# Reshaping a nanobody against ExbD

A glutamate sits on a helix of the target, its negative charge next to a strand rich in hydrophobic side chains. The target is the biopolymer transporter ExbD from Actinomycetota, possibly a single domain of it, and the binder is a 125-residue nanobody. All structures and binding effects here are computed, not measured.

Target: MPERYDLRAMQYGPDPMMFFEDTFNRISAELNPGQEATVVVNPEKMNEPVAQIANLAEASGLSVIMVRETASDEAVIEVKKRAA

Starting nanobody: EVQLQASGGGFVQPGGSLRLSCAASGYKVYFPTVGWFRQAPGKEREFVSAIRSGVGVTTYYADSVKGRFTISRDNSKNTVYLQMNSLRAEDTATYYCAPLRNPDRPRYIGEYGYWGQGTQVTVSS

Numbering runs sequentially along each chain rather than following an antibody scheme. Every swap is in the binder, and each trial is compared with the parent sequence, the best design so far.

## Trial 1: K28→E/P103→N

Q: K28 in CDR1 rests against target E69 and shares a backbone hydrogen bond with it. P103 in CDR3 touches target S63. Does K28→E/P103→N make a better or a worse predicted binder?

A: A worse one, with no reliable placement on the target. E28 may repel target E69, but the lost proline could also matter.

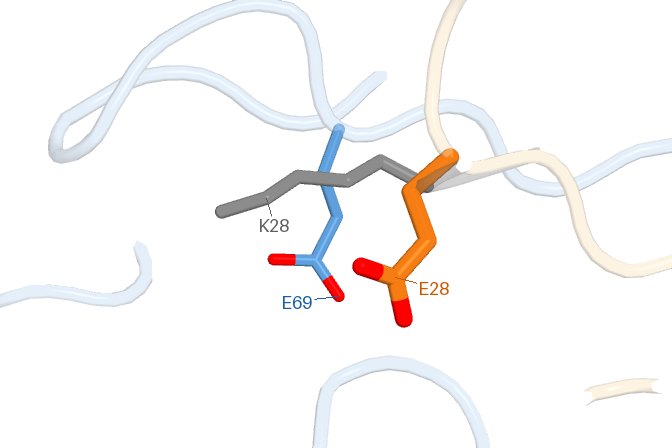
K28→E beside target E69, with the old side chain gray, the new one orange and target residues blue. These views use one predicted model apiece and draw its polar contacts as dashes; only those that persist from model to model count as bonds in the text.

## Trial 2: V29→T/T33→V

Q: In CDR1, V29 lies against target M66 and R68, while T33 has no steady contact. Is V29→T/T33→V likely to gain or lose affinity?

A: Likely neither. T29, similar in shape to valine, keeps the same partners, and V33 stays uninvolved. Binder P103 gains contact with target K80, while binder R52 loses its salt bridge to target E58 but also escapes the like charge of target R82. The parent sequence stays.

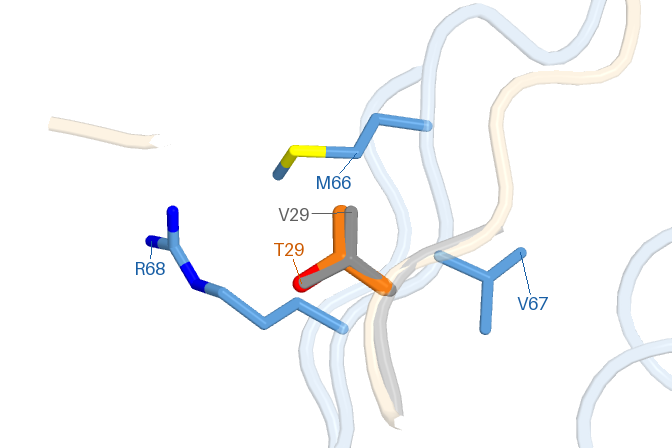
V29→T with target M66, V67 and R68.

## Trial 3: K28→S

Q: K28 meets target E69 through both backbone and packing. Up, down or flat: predicted binding after K28→S?

A: Flat, though the variant's pose is uncertain. Serine can offer the same backbone hydrogen bond, so the lysine side chain may be dispensable. The parent sequence stays.

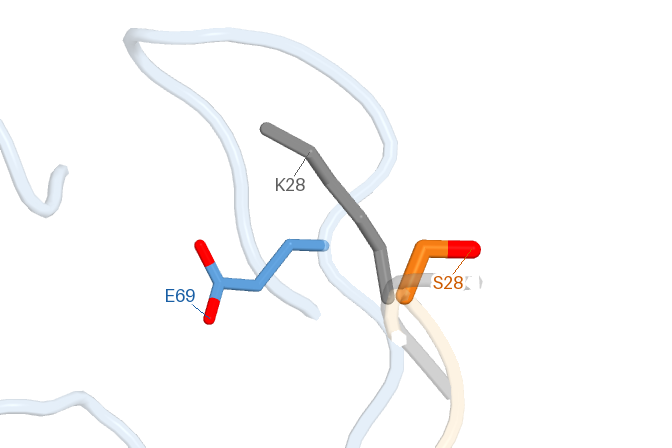
K28→S beside target E69.

## Trial 4: Y30→I/P32→F

Q: In CDR1, Y30 touches target A51 and V67 and bonds to the V67 backbone. P32 sits against target V64. What is the call on Y30→I/P32→F: keep, cut or indifferent?

A: Cut; predicted binding worsens, and no dependable pose emerges. Replacing a compact, rigid proline with a bulky ring may disturb the loop, although the two swaps cannot be separated.

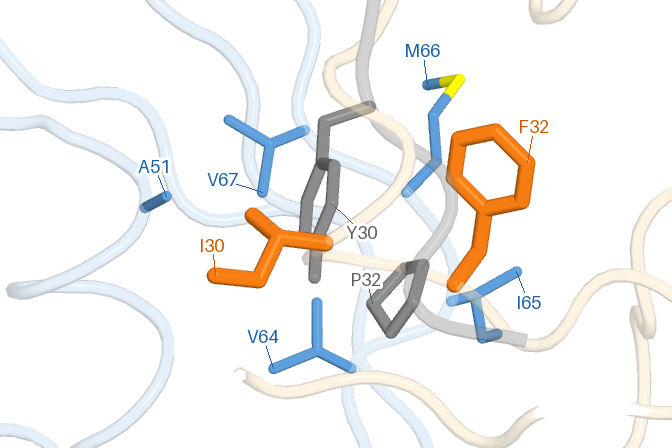
Y30→I/P32→F laid onto the parent's pose, with target A51, V64 and V67.

## Trial 5: G54→I

Q: G54 in CDR2 only grazes N55 on the target helix. Does G54→I make the binder less effective in the model?

A: No, far more effective, and this becomes the parent sequence. I54 nestles against target E58 and V64, probably filling space between helix and strand that glycine leaves empty. Binder V55 now reaches target N55 and E58, and binder P32 reaches target I65, while binder K28 and Y30 lose some packing.

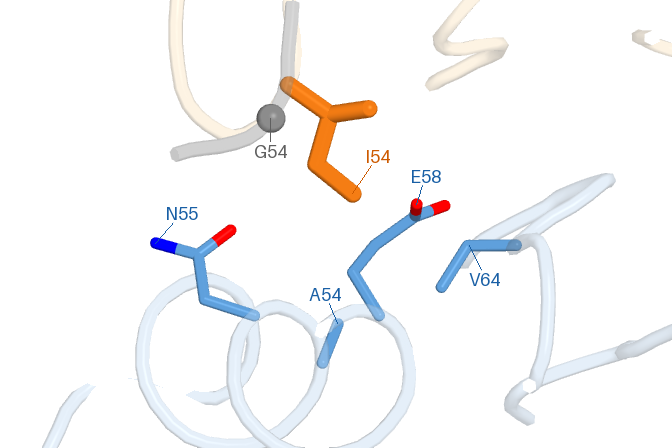
G54→I with target A54, N55, E58 and V64.

## Trial 6: P32→K/V55→L/Y114→W

Q: P32 touches target V64 and I65, V55 in CDR2 touches target N55 and E58, and Y114 in CDR3 has no steady partner. What does P32→K/V55→L/Y114→W do to predicted affinity?

A: It reduces it sharply, leaving no credible pose. A charged lysine against hydrophobic strand residues is a plausible cause, but is not tested alone.

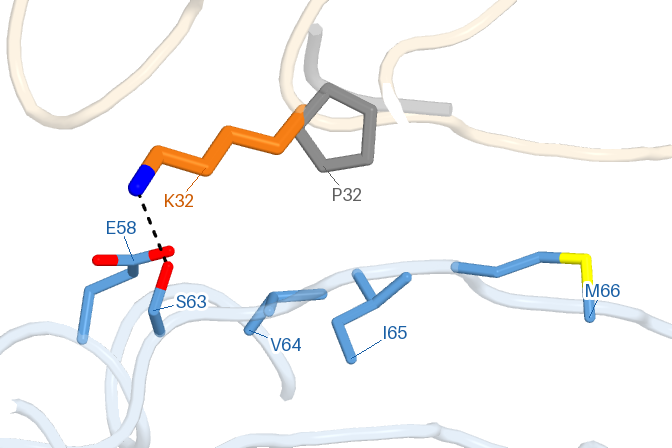
P32→K with target V64, I65 and M66.

## Trial 7: F31→W/R52→F/V55→I

Q: F31 in CDR1 leans on target M66, R52 in CDR2 forms a salt bridge with target E58, and V55 touches target N55 and E58. Is the binder predicted to be better or worse with F31→W/R52→F/V55→I?

A: Far worse, and the model cannot place it with confidence. Phenylalanine cannot form the salt bridge, and the larger side chains at 31 and 55 may crowd the interface.

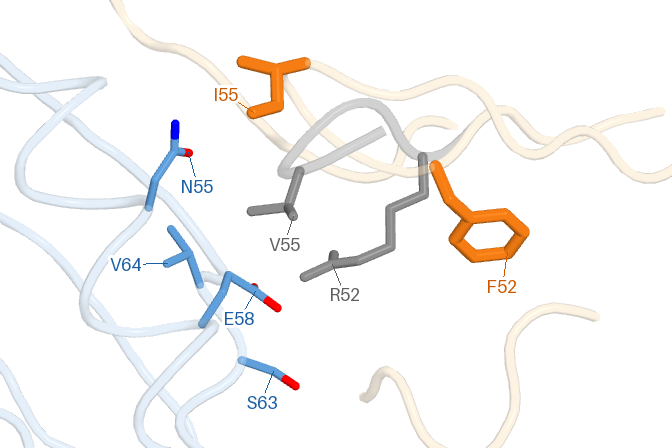
V55→I/R52→F laid onto the parent's pose, with target N55, E58 and V64.

## Trial 8: R52→K

Q: R52 pairs with the negative charge of target E58. Should we expect R52→K to gain or lose affinity?

A: It is likely to lose affinity. K52 still forms the salt bridge, so charge alone does not explain the result. Arginine's longer reach and broader hydrogen-bonding group may fit better.

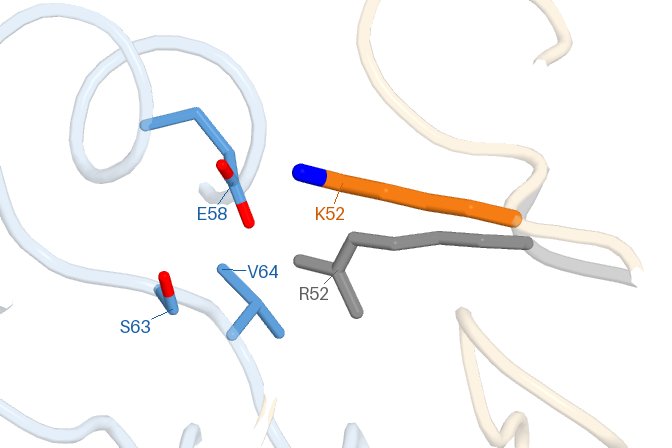
R52→K with target E58, S63 and V64.

## Trial 9: Y30→F/F31→N/R52→K

Q: Y30 bonds to the backbone of target V67, F31 leans on target M66, and R52 pairs with target E58. Is predicted binding up, down or flat after Y30→F/F31→N/R52→K?

A: Far down. F30 keeps the backbone bond and adds packing against V67, but N31 only brushes target I65 and M66. K52 retains its bridge while lying near positive target R82. Since R52→K alone costs less, losing the hydrophobic ring at 31 probably adds to the drop.

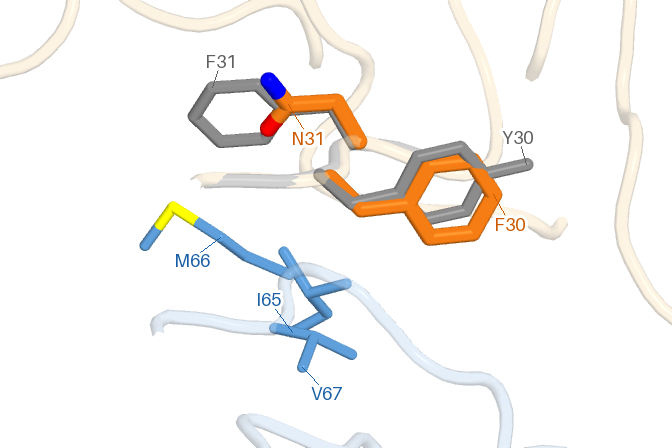
Y30→F/F31→N with target I65, M66 and V67.

## Trial 10: V29→K/P32→F/N102→R

Q: V29 touches target M66 and R68, P32 touches target V64 and I65, and N102 in CDR3 grazes target K80. Keep, cut or indifferent on V29→K/P32→F/N102→R?

A: Cut; predicted binding worsens greatly, with no trustworthy pose. The new positive charges could be repelled by target R68 and K80, and the proline is gone again.

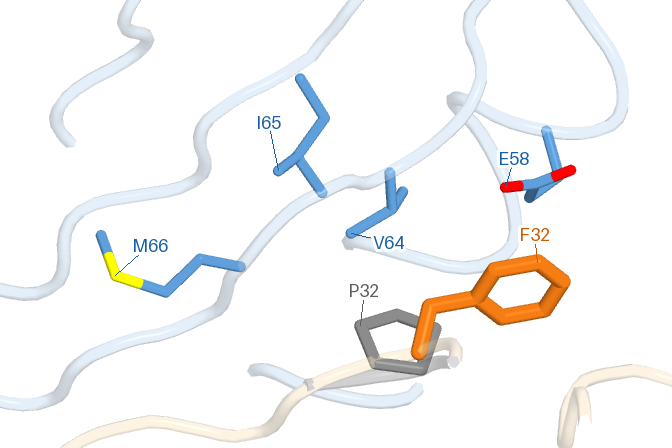
P32→F laid onto the parent's pose, with target V64, I65 and M66.

## Trial 11: F31→I/P103→T

Q: F31 rests on target M66, and P103 on target S63. Is the binder predicted to be less effective with F31→I/P103→T?

A: Yes, less effective. I31 still touches M66, and T103 keeps its contact with S63 and adds a hydrogen bond. Binder V2 and K28 also gain packing, so the contacts do not explain the loss.

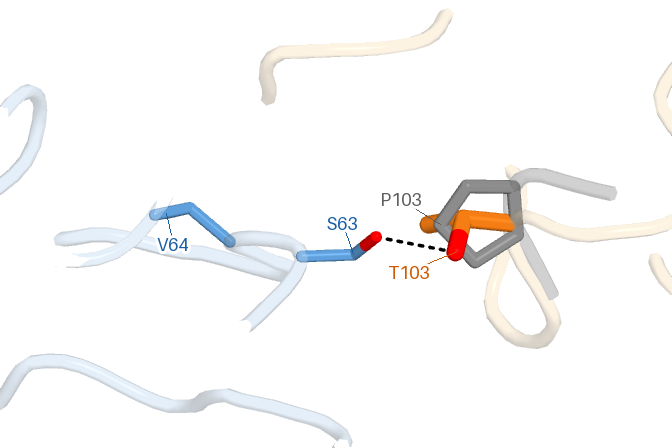
P103→T with target S63 and V64.

## Trial 12: F31→V/I54→R/R101→Q

Q: F31 touches target M66, and I54 touches target E58 and V64. R101 in CDR3 forms salt bridges with target E36 and E78 and lies against target I65. How does F31→V/I54→R/R101→Q affect expected affinity?

A: It reduces it greatly, and the pose is unreliable. Any of the swaps could be responsible: valine is smaller than the ring, arginine brings charge to a hydrophobic contact, and glutamine cannot form salt bridges.

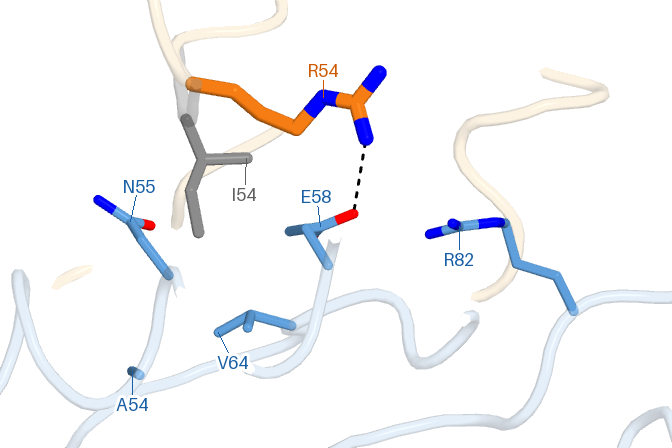
I54→R with target A54, E58, V64 and R82.

## Trial 13: Y30→F/V55→L

Q: Y30 holds the backbone of target V67, and V55 touches target N55 and E58. Does Y30→F/V55→L give a better or a worse predicted binder?

A: A better one, and it becomes the parent sequence. F30 keeps the backbone bond and presses against V67, while L55 extends along the helix to target A59. Binder I54 adds target A54, binder K28 regains packing with target E69, and binder N102 hydrogen-bonds to target K80.

Closer hydrophobic fit is a likely reason, though neither swap is isolated. Both appear in earlier losing trials, which suggests their companions caused those losses.

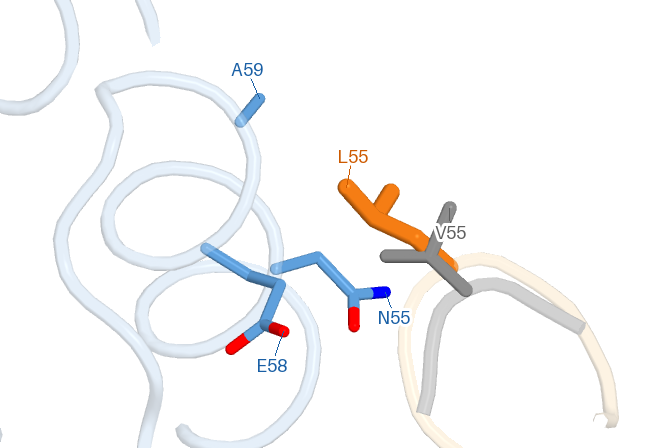
V55→L with target N55, E58 and A59.

## Trial 14: P32→G/L55→P/L100→Y

Q: P32 touches target V64 and I65, L55 spans target N55, E58 and A59, and L100 in CDR3 grazes target I65. Is affinity likely to rise or fall with P32→G/L55→P/L100→Y?

A: It is likely to fall steeply, and no convincing pose remains. Glycine may loosen CDR1, proline may distort CDR2, and tyrosine adds bulk.

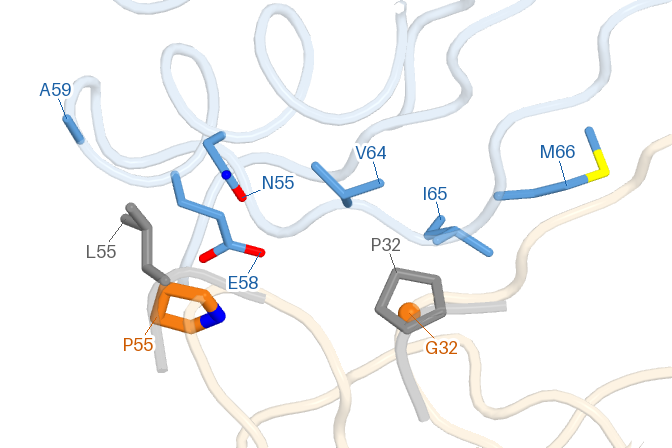
L55→P/P32→G with target N55, E58, A59, V64 and I65.

## Trial 15: R52→S/I54→H

Q: R52 pairs with target E58 and now hydrogen-bonds to the target V64 backbone. I54 sits among target A54, E58 and V64. Up, down or flat: predicted binding after R52→S/I54→H?

A: Far down, with the binder's placement in doubt. Serine is short and uncharged, and polar histidine probably suits the gap less well than isoleucine.

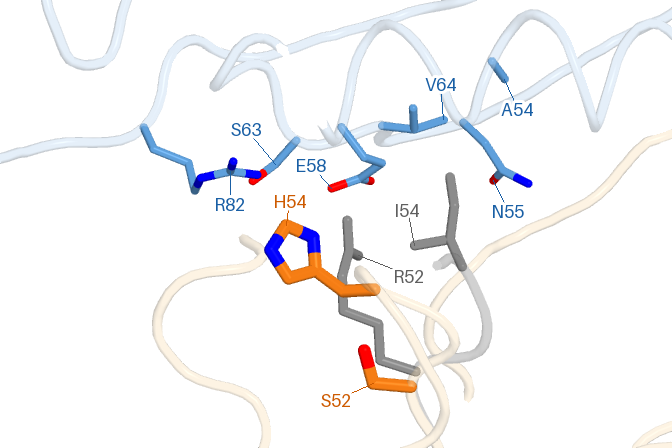
I54→H/R52→S with target A54, E58 and V64.

## Trial 16: L100→A/D104→E/Y108→S

Q: In CDR3, L100 grazes target I65, while D104 and Y108 have no steady contacts. What is the call on L100→A/D104→E/Y108→S: keep, cut or indifferent?

A: Keep; predicted binding improves, giving a new parent sequence. E104 lies against target R82 and hydrogen-bonds to the target A83 backbone. A100 still only skims I65, and S108 stays uninvolved. Binder N102 trades its hydrogen bond to target K80 for packing, and binder F30 loses packing against target V67. Glutamate's extra reach may explain the gain, but the swaps are tested only together.

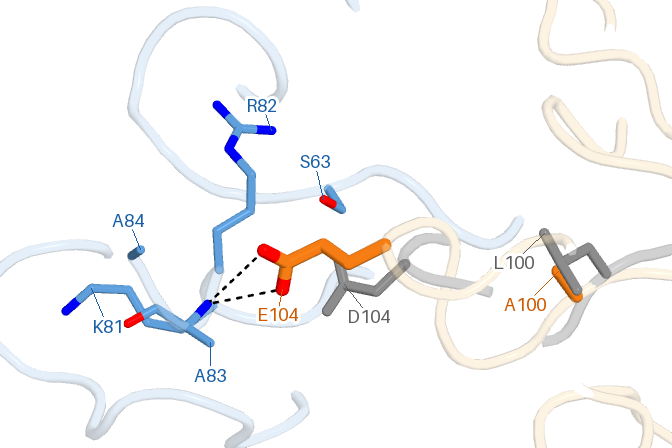
D104→E/L100→A with target K81, R82 and A83.

## Trial 17: R101→T/N102→K

Q: R101 bridges target E36 and E78 and touches target I65, while N102 rests against target K80. Does R101→T/N102→K leave the modelled binder less effective?

A: Yes, less effective. T101 loses the salt bridges, and K102 makes only glancing contact with K80. Binder P32, P103 and E104 also shed packing, though F30 regains some. The lost charge pairing and a lysine facing a lysine are both plausible causes.

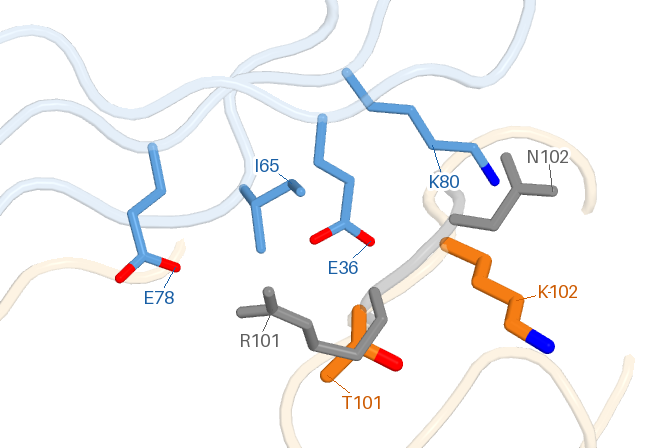
R101→T/N102→K with target E36, I65, E78 and K80.

## Trial 18: F30→L/L55→Y/E104→N

Q: F30 bonds to the target V67 backbone, L55 spans target N55, E58 and A59, and E104 engages target R82 and A83. What does F30→L/L55→Y/E104→N do to predicted affinity?

A: It reduces it sharply, with no dependable pose. Tyrosine may be too large against the helix, and asparagine may fall short of the target loop.

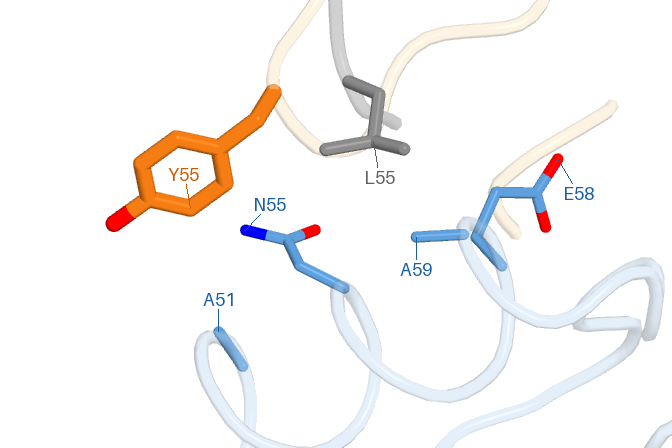
L55→Y laid onto the parent's pose, with target A51, N55, E58 and A59.

## What this target wants

The best design comes from trial 16 and carries Y30→F/G54→I/V55→L/L100→A/D104→E/Y108→S. It is predicted to bind far better than the starting nanobody, with a confidently modelled interface.

Final nanobody: EVQLQASGGGFVQPGGSLRLSCAASGYKVFFPTVGWFRQAPGKEREFVSAIRSILGVTTYYADSVKGRFTISRDNSKNTVYLQMNSLRAEDTATYYCAPARNPERPRSIGEYGYWGQGTQVTVSS

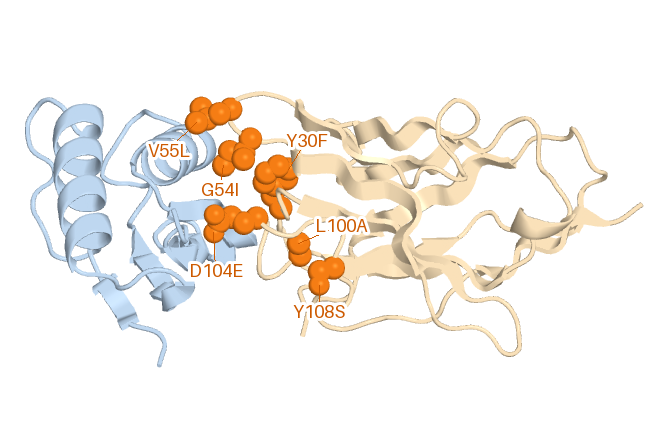
The final complex, with the target pale blue, the binder pale orange and side chains that differ from the start as orange spheres.

In CDR1, the predictions favor backbone hydrogen bonds from binder positions 28 and 30 to target E69 and V67. Alongside these they favor valine or threonine at 29, an aromatic ring at 30, phenylalanine at 31 against target M66, and proline at 32 against target V64 and I65.

In CDR2, they favor arginine over lysine at 52, facing target E58, and aliphatic side chains at 54 and 55 along the helix. Isoleucine at 54 is the one gain traced to a single swap.

In CDR3, they favor arginine at 101 for target E36 and E78, a neutral residue at 102 beside target K80, proline at 103 against target S63, and glutamate at 104 reaching target R82 and A83.

The predictions argue against replacing either interface proline or the arginines at 52 and 101, putting polar or charged groups at 31 or 54, and setting like charges face to face. Most of these cautions rest on combined swaps, so they are less certain than the single-swap results at 52 and 54.